Nanobody substitutions against a UTRA domain-containing protein

The starting design is a 118-residue nanobody (VHH) that sits across a helical stretch of a UTRA domain-containing protein and reaches into the neighbouring loops.

Target: MIPESWREHRRDDDNELLGYIDELDGRFQARTLFGFPLGKAGDETIAEHLLDSLGLSYLAERWLLTIDGRDDPITVQIAETNPEVVTLRSVDYGYEGDYGTPFTLVVPASPSQLRPERPIA

Starting design: QVKLEESGGGLVQAGGSLRLSCAASGRTDSIGLMGWFRQTPGKERELVAAINWRSGRPHYADSVKGRFTISRDNAKSTVYLQMNSLKPEDTAVYYCAAFLIGDQDFYWGPGTQVTVSS

Predicted starting complex, target first:
Amino acid sequence: MIPESWREHRRDDDNELLGYIDELDGRFQARTLFGFPLGKAGDETIAEHLLDSLGLSYLAERWLLTIDGRDDPITVQIAETNPEVVTLRSVDYGYEGDYGTPFTLVVPASPSQLRPERPIA
Amino acid sequence: QVKLEESGGGLVQAGGSLRLSCAASGRTDSIGLMGWFRQTPGKERELVAAINWRSGRPHYADSVKGRFTISRDNAKSTVYLQMNSLKPEDTAVYYCAAFLIGDQDFYWGPGTQVTVSS
């Protein structure tokens, strides 16, 4: 579940929930709807602007999921998210299961278990 | 790596206009947003304007709403900041910035000086 200490952050013009602001030791961390940290913890205004500017576009990105019994993560997309769970679907042709196989994680999802896909530098 | 280069800064009288450009090159495939921050000596960088790279939706700081307009050209990986009705308090170094979702960090240009004289 999303921690009670995390403040909801909504877009001013349509009141859409974009994510959360997590304050720790006077620093503010922007977080996705499933709790993944966006950017670095720091100034509150920067965290708010980051959520306002990105909106929900992080949901359309590809993510990497680490699962038990595999060394390599699998490529997934976010299918659905709420304050309790995030549902993912495999989009990885190298995964031994069927394309589109669903997975569910408890929210907040651990960055070690679910993280954005990165291009090789 | 993402490389950002700003242009268009300079000296202008109050009430005047300037147009900043910022071109991105290199690894531009994971840009989530681009825009400008500005900084005066002794202060932290502050957001001026940003544009969502996927949707094209702009976001502005309250201090520049109605005076500044951000736009983009995705084919050139370039953003523009049209600054109208400039005030002496807009004097700052303006830094182009790109936030890459995969890196969870901002990349910065070298900065361009904007000076507004009364």
């Amino acid at each position: 579940m999303i921690p009670e200490s995390w403040r909801e952050h909504r877009r001013d013009d349509d009141n859409e929930l974009l994510g959360y602001i997590d304050e720790l030791d006077g620093r503010f961390q922007a977080r996705t709807l499933f709790g993944f940290p966006l950017g670095k913890a720091g100034d509150e205004t920067i965290a708010e602007h980051l959520l306002d500017s990105l909106g929900l576009s992080y949901l359309a990105e590809r993510w990497l999921l680490t699962i038990d019994g595999r060394d390599d993560p699998i490529t997934v997309q976010i299918a659905e998210t709420n304050p309790e769970v995030v549902t993912l679907r495999s989009v990885d042709y190298g995964y031994e299961g069927d394309y589109g196989t669903p997975f569910t994680l408890v929210v907040p999802a651990s960055p070690s278990q679910l993280r954005p896909e990165r291009p090789i530098a | 790596q993402v490389k950002l280069e700003e242009s268009g800064g300079g000296l202008v009288q109050a009430g005047g206009s300037l147009r900043l450009s910022c071109a991105a090159s290199g690894r531009t495939d994971s840009i989530g947003l681009m825009g400008w921050f500005r900084q005066t000596p002794g202060k932290e960088r502050e957001l001026v304007a940003a544009i969502n790279w996927r949707s094209g939706r702009p976001h502005y700081a309250d201090s520049v709403k109605g005076r500044f307009t951000i736009s983009r050209d995705n084919a050139k990986s370039t953003v523009y900041l049209q600054m109208n009705s400039l005030k002496p308090e807009d004097t700052a170094v303006y830094y182009c910035a790109a936030f890459l979702i995969g890196d969870q960090d901002f990349y910065w240009g070298p900065g361009t000086q904007v000076t507004v004289s009364s």

Numbering is sequential along each chain, not by an antibody scheme. The binder's Leu33, Phe99 and Ile101 gather around target Leu54, while framework residues Phe37 and Leu47 rest on target Ile46 and His49. Binder Arg54, Arg57 and Asp105 form salt bridges with target Glu61, Asp13 and Lys40, respectively. All structures and outcomes here are computed predictions of the interface, not measurements.

Trial 1. The G102Y and F106L variant is set against the starting design, and its predicted binding is far inferior. Originally these CDR3 positions supply a backbone hydrogen bond to target Arg118 and a light touch on target Leu50. The variant cannot be placed reliably, so neither substitution can be singled out.

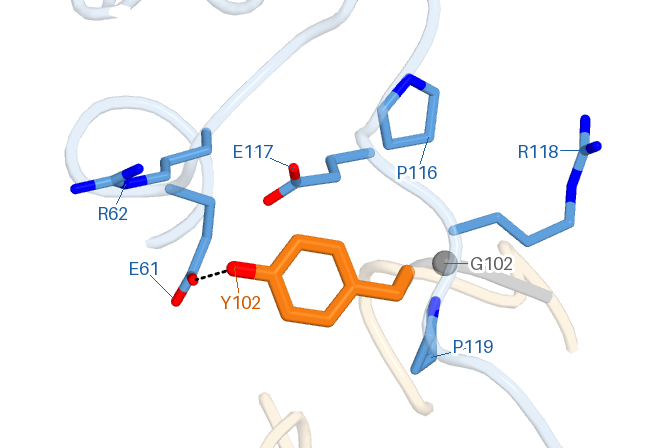
G102Y near target Glu117, Arg118 and Pro119, with the old side chain gray, the new one orange and target residues blue. Dashes in these pictures mark polar contacts in a single prediction; the text follows the consensus of the predictions, so the two can differ.

Trial 2. Once I101W is introduced, the modelled interaction strengthens. In CDR3, isoleucine lies against target Leu54, Glu61 and Pro116. Tryptophan keeps the last two and adds target Leu38, Tyr58 and Trp63, suggesting that its broad ring better fills a largely hydrophobic patch. Although binder His59 loses hold of target His49, this becomes the working design.

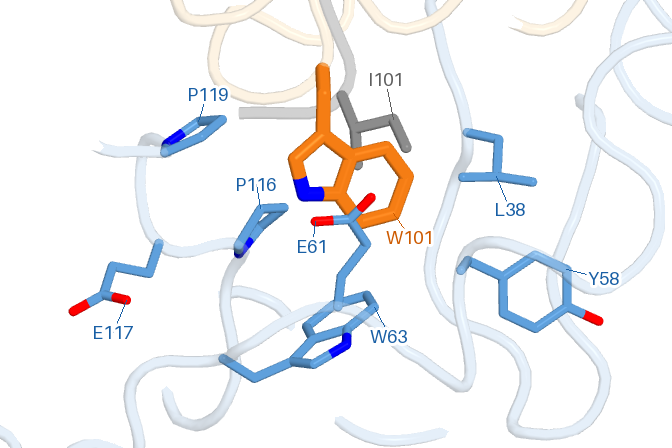
I101W among target Leu38, Tyr58, Glu61, Trp63 and Pro116.

Trial 3. With F99W in the sequence, affinity is expected to be lower. This CDR3 position keeps target Leu50 but trades Gly39 for Leu54. Nearby, binder Asp103 loses a salt bridge to target Arg118 and binder Gln104 leaves target Phe36, so the larger ring may unsettle the loop.

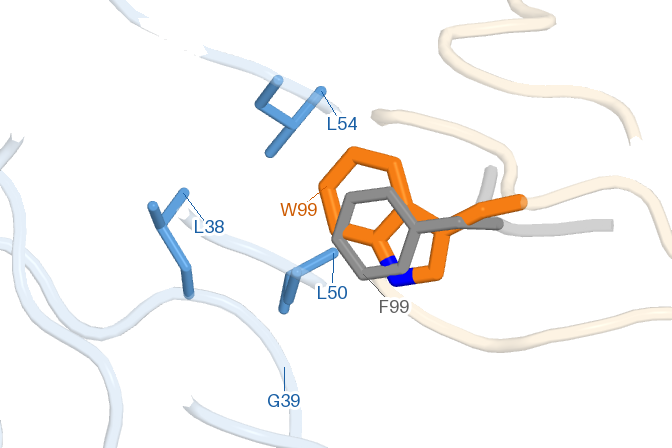
F99W beside target Gly39, Leu50 and Leu54.

Trial 4. Set against the working design, N52S is inferior in predicted binding. The CDR2 asparagine hydrogen-bonds to target Ser57 and to the backbone of target Ser53 and Leu54. Serine only grazes these residues, probably because it is too short to span the same network.

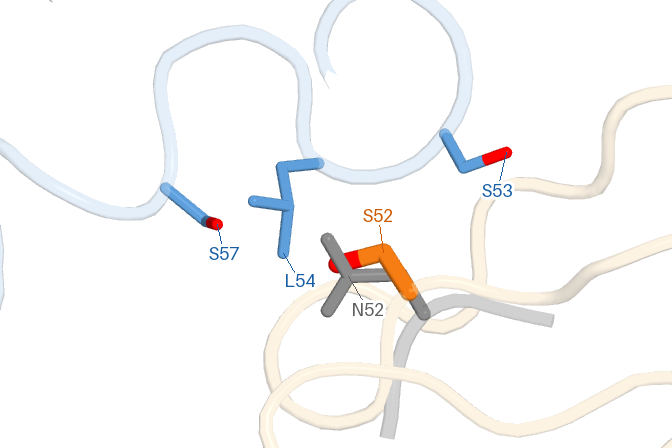
N52S facing target Ser53, Leu54 and Ser57.

Trial 5. Once F99L and W101S are introduced, the modelled interaction weakens greatly. They remove the CDR3 rings that cover target Gly39 and Leu50 and the patch around target Tyr58. No dependable binding arrangement emerges, plausibly because so much hydrophobic surface goes at once.

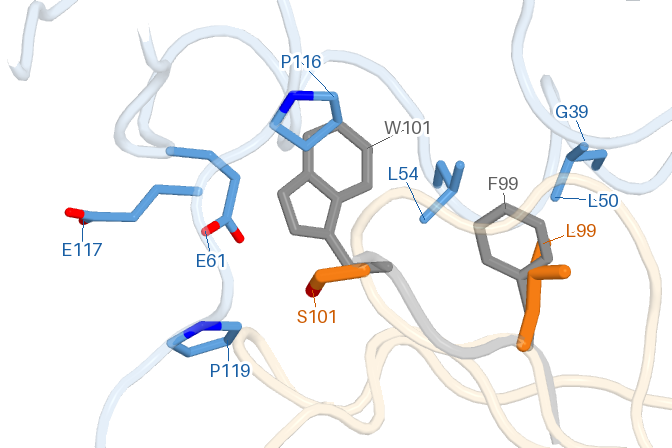
F99L and W101S, laid onto the earlier design's pose, near target Leu50, Leu54, Glu61 and Pro116.

Trial 6. With R54Y and G102M in place, predicted affinity is about unchanged. In CDR2, tyrosine gives up the salt bridge to target Glu61 and only brushes target Ser57 and Ala60. In CDR3, methionine lies along target Glu117 and Arg118, where glycine offers little. Gain and loss may cancel, and neither substitution is kept.

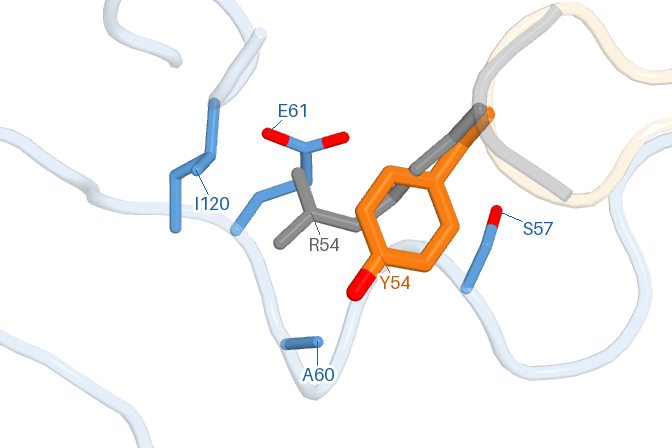
R54Y near target Ser57, Ala60 and Glu61.

Trial 7. The A50T and H59N variant is compared with the working design, and its computed binding is superior. Before, binder Ala50 hardly reaches target Ser53 and binder His59 rests on target Asp52. Now both CDR2 positions hydrogen-bond to that serine, and the aspartate contact survives. Small polar groups appear to suit this part of the helix, and both substitutions are carried forward.

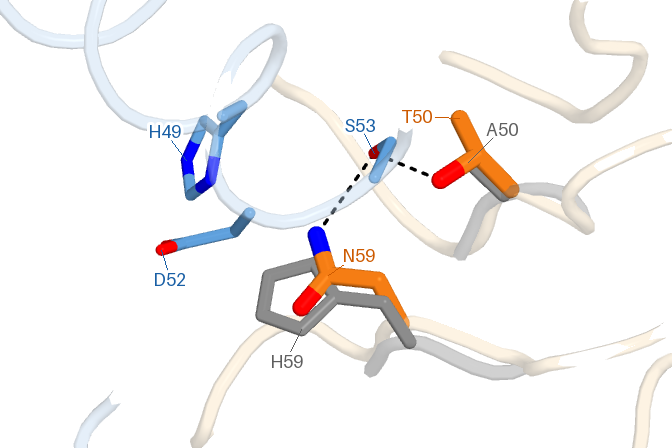
A50T and H59N beside target His49, Asp52 and Ser53.

Trial 8. Once N52V and D103W are introduced, the predicted interaction weakens sharply. Valine touches target Leu54 and Ser57, but its side chain cannot replace asparagine's hydrogen bonds. In CDR3, tryptophan forfeits the salt bridge to target Arg118 and finds no lasting partner. Either loss could contribute.

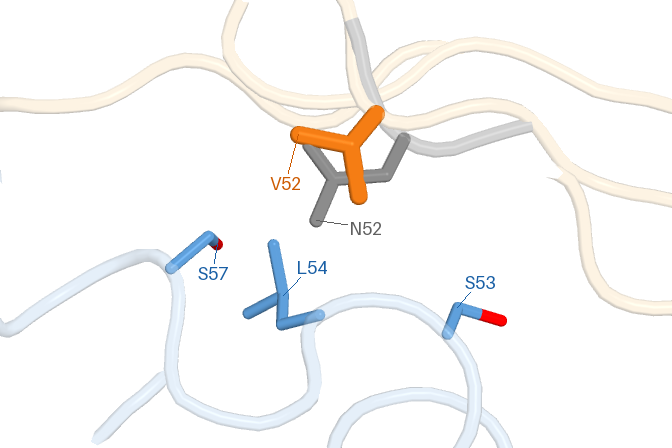
N52V next to target Ser53, Leu54 and Ser57.

Trial 9. With N59H and F99R in the sequence, affinity is expected to be much lower. The first removes an asparagine that bonds to target Ser53, and the second puts a charge where a ring covers target Leu50. That charge is a plausible cause, but there is no reliable pose to confirm it.

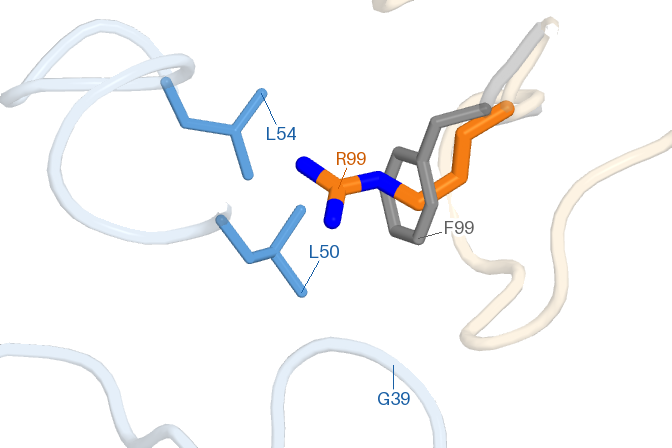
F99R, laid onto the earlier design's pose, near target Gly39, Leu50 and Leu54.

Trial 10. Against the working design, R27K shows inferior predicted binding. Both side chains hold a positive charge in CDR1 close to the similarly charged target Arg118. The contacts do not explain the difference.

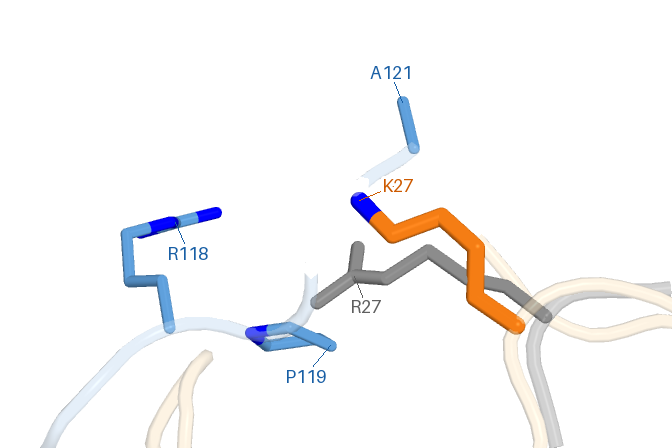
R27K near target Arg118, Pro119 and Ala121.

Trial 11. Once Q104W is introduced, the modelled interaction becomes far weaker. Like glutamine, this CDR3 tryptophan contacts target Phe36, Leu38 and the Gly39 backbone, but it also reaches target Tyr58, Trp63 and Pro116. It may compete there with binder Trp101, which picks up new contacts while CDR1 loses its packing on target Pro119.

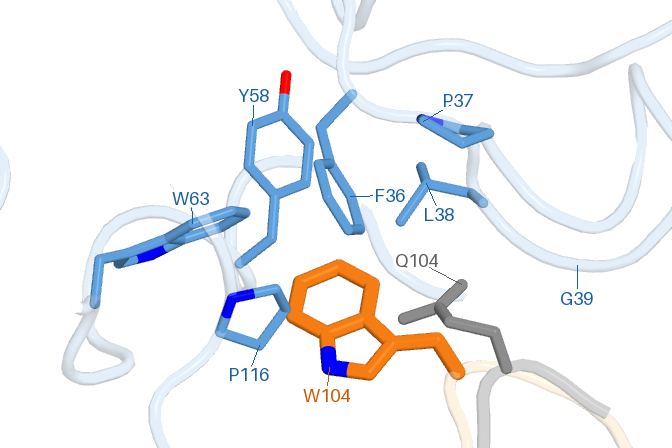
Q104W among target Phe36, Leu38, Tyr58, Trp63 and Pro116.

Trial 12. With S30E and F106L in place, predicted affinity is much lower. In CDR1, glutamate exchanges contact with target Pro119 for a salt bridge to target Arg118. Leucine lets go of target Leu50 and merely skims target Ile46, while binder Asn52 loses its bond to the target Ser53 backbone. The new charge pair apparently cannot offset these losses.

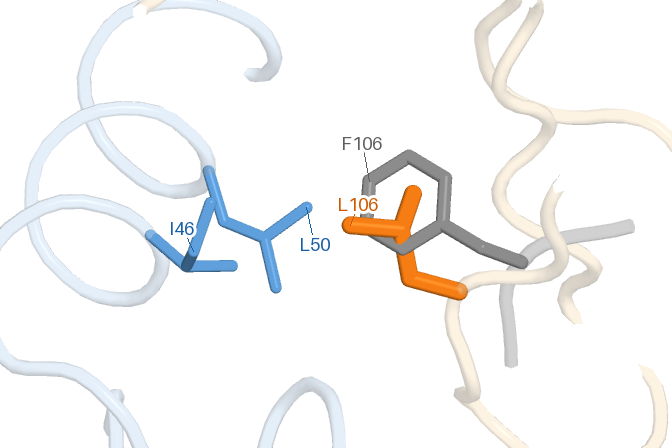
F106L beside target Ile46 and Leu50.

Trial 13. The L33Y variant is set against the working design, and its computed binding is far inferior. This CDR1 position keeps target Ser53 and Leu54 and adds Leu50. However, binder Phe37, Asn59 and Asp105 lose contacts with target Ile46, Ser53 and Lys40, respectively. The hydroxyl may be hard to accommodate against the helix.

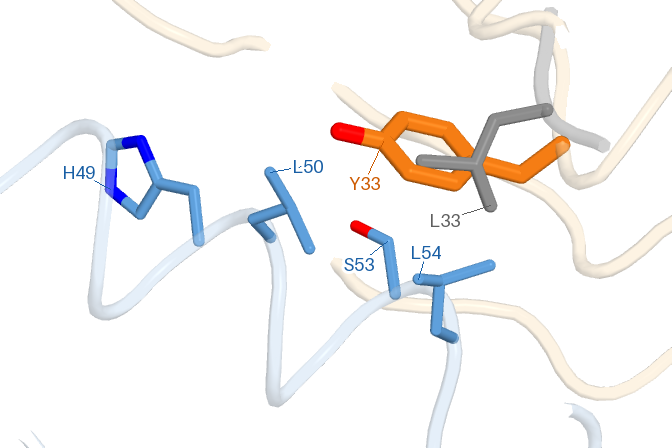
L33Y facing target Leu50, Ser53 and Leu54.

Trial 14. Once W101G and G102L are introduced, the predicted interaction weakens greatly. Glycine vacates the patch around target Tyr58 and Trp63 and only grazes the target's C-terminal residues, while leucine meets target Pro119. The binder shifts position, consistent with the tryptophan acting as an anchor.

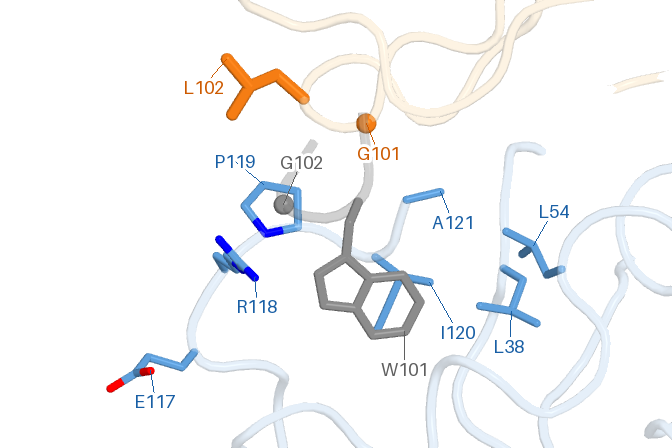
W101G and G102L with target Leu38, Leu54 and Glu117 through Ala121.

Trial 15. With R54L and N59V in the sequence, expected affinity is essentially unchanged. The salt bridge to target Glu61 and a hydrogen bond to target Ser53 both give way to faint contacts, which suggests that neither is essential. The working design stays as it is.

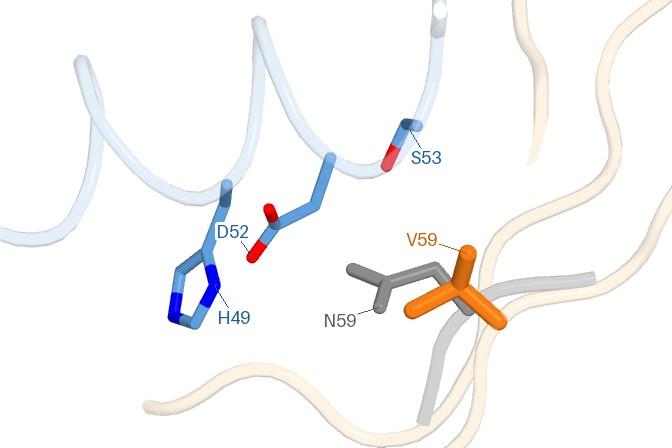
N59V near target His49, Asp52 and Ser53.

Trial 16. Compared with the working design, the N59L and D103Y variant is far inferior in predicted binding. Leucine stays against target Asp52 and Ser53 without the hydrogen bond. Tyrosine loses the bridge to target Arg118 with no stable replacement, and binder Trp101 leaves target Trp63. Since trial 15 tolerates valine at position 59, D103Y is the likelier cause, though it is not isolated.

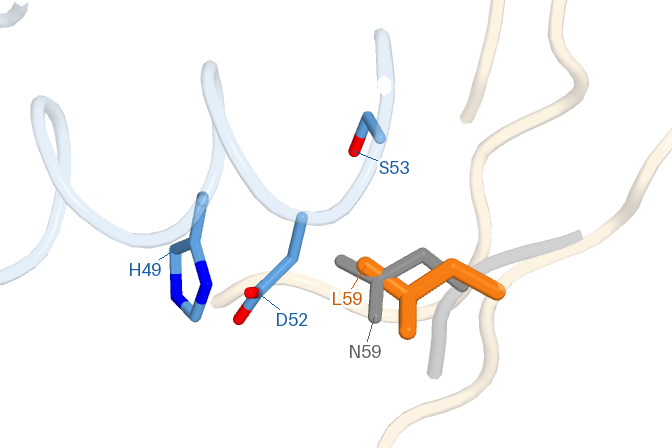
N59L beside target His49, Asp52 and Ser53.

Trial 17. Once L33F and G102F are introduced, the modelled interaction strengthens. Binder Phe33 adds target Leu50 to Ser53 and Leu54, as tyrosine does, but has no hydroxyl to bury. Binder Phe102 spreads over target Glu117, Arg118 and Pro119, a stretch glycine scarcely reaches. The added packing seems to outweigh the loss of the binder's Asn59 hydrogen bond and Asp103 salt bridge. Both substitutions join the working design.

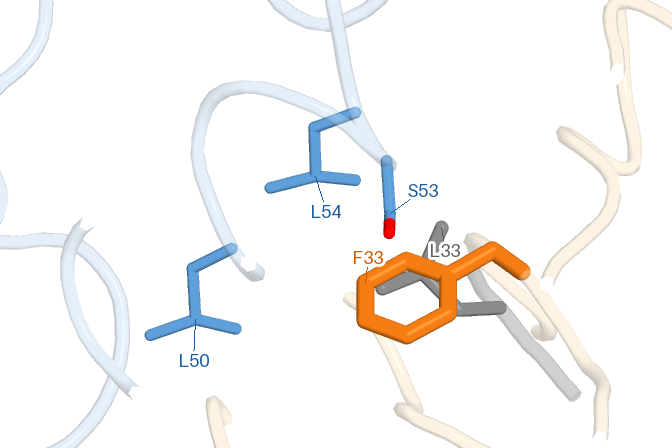
L33F facing target Leu50, Ser53 and Leu54.

Trial 18. With N52W in place, predicted affinity is far lower. A bulky ring replaces the compact amide bonded to target Ser53, Leu54 and Ser57. No trustworthy pose results, so crowding and lost hydrogen bonds are only likely explanations.

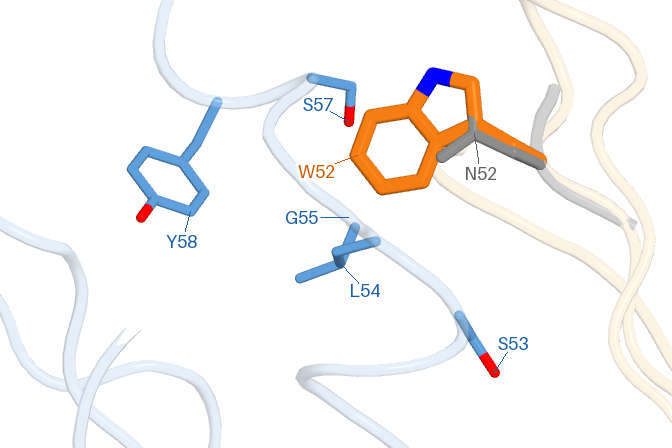
N52W, laid onto the earlier design's pose, near target Ser53, Leu54, Ser57 and Tyr58.

The best design overall comes from trial 17 and carries L33F, A50T, H59N, I101W and G102F. Its interface is modelled with confidence, and its predicted binding is far better than that of the starting design.

Final design: QVKLEESGGGLVQAGGSLRLSCAASGRTDSIGFMGWFRQTPGKERELVATINWRSGRPNYADSVKGRFTISRDNAKSTVYLQMNSLKPEDTAVYYCAAFLWFDQDFYWGPGTQVTVSS

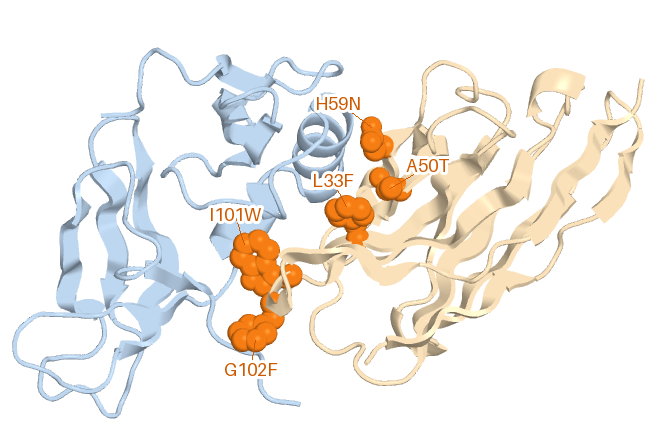
The final complex, with the target pale blue, the binder pale orange and side chains that differ from the start as orange spheres.

The predictions favor a binder that covers this target's hydrophobic surface with well-fitted aromatic rings. Binder Trp101, on the patch around target Tyr58 and Trp63, is the only gain isolated by a single substitution. Around target Leu50 and Leu54, phenylalanine is preferred at binder position 99 and, on the evidence of paired substitutions, at 33 and 106. Binder Phe102, also introduced in a pair, covers the target's C-terminal loop. Beside the rings, the predictions favor compact polar residues: binder Asn52 and Thr50 around target Ser53, and binder Gln104 on the target Gly39 backbone. Binder positions 54 and 59 appear more forgiving.

The changes to avoid are shrinking binder Trp101, replacing Asn52, and placing tryptophan at 99 or 104, tyrosine at 33 or lysine at 27. Variants with tyrosine at 102, an aromatic at 103 or leucine at 106 also fare poorly, though always alongside another substitution. Extra contacts alone do not raise predicted affinity, and a larger side chain seems to help only where there is room for it.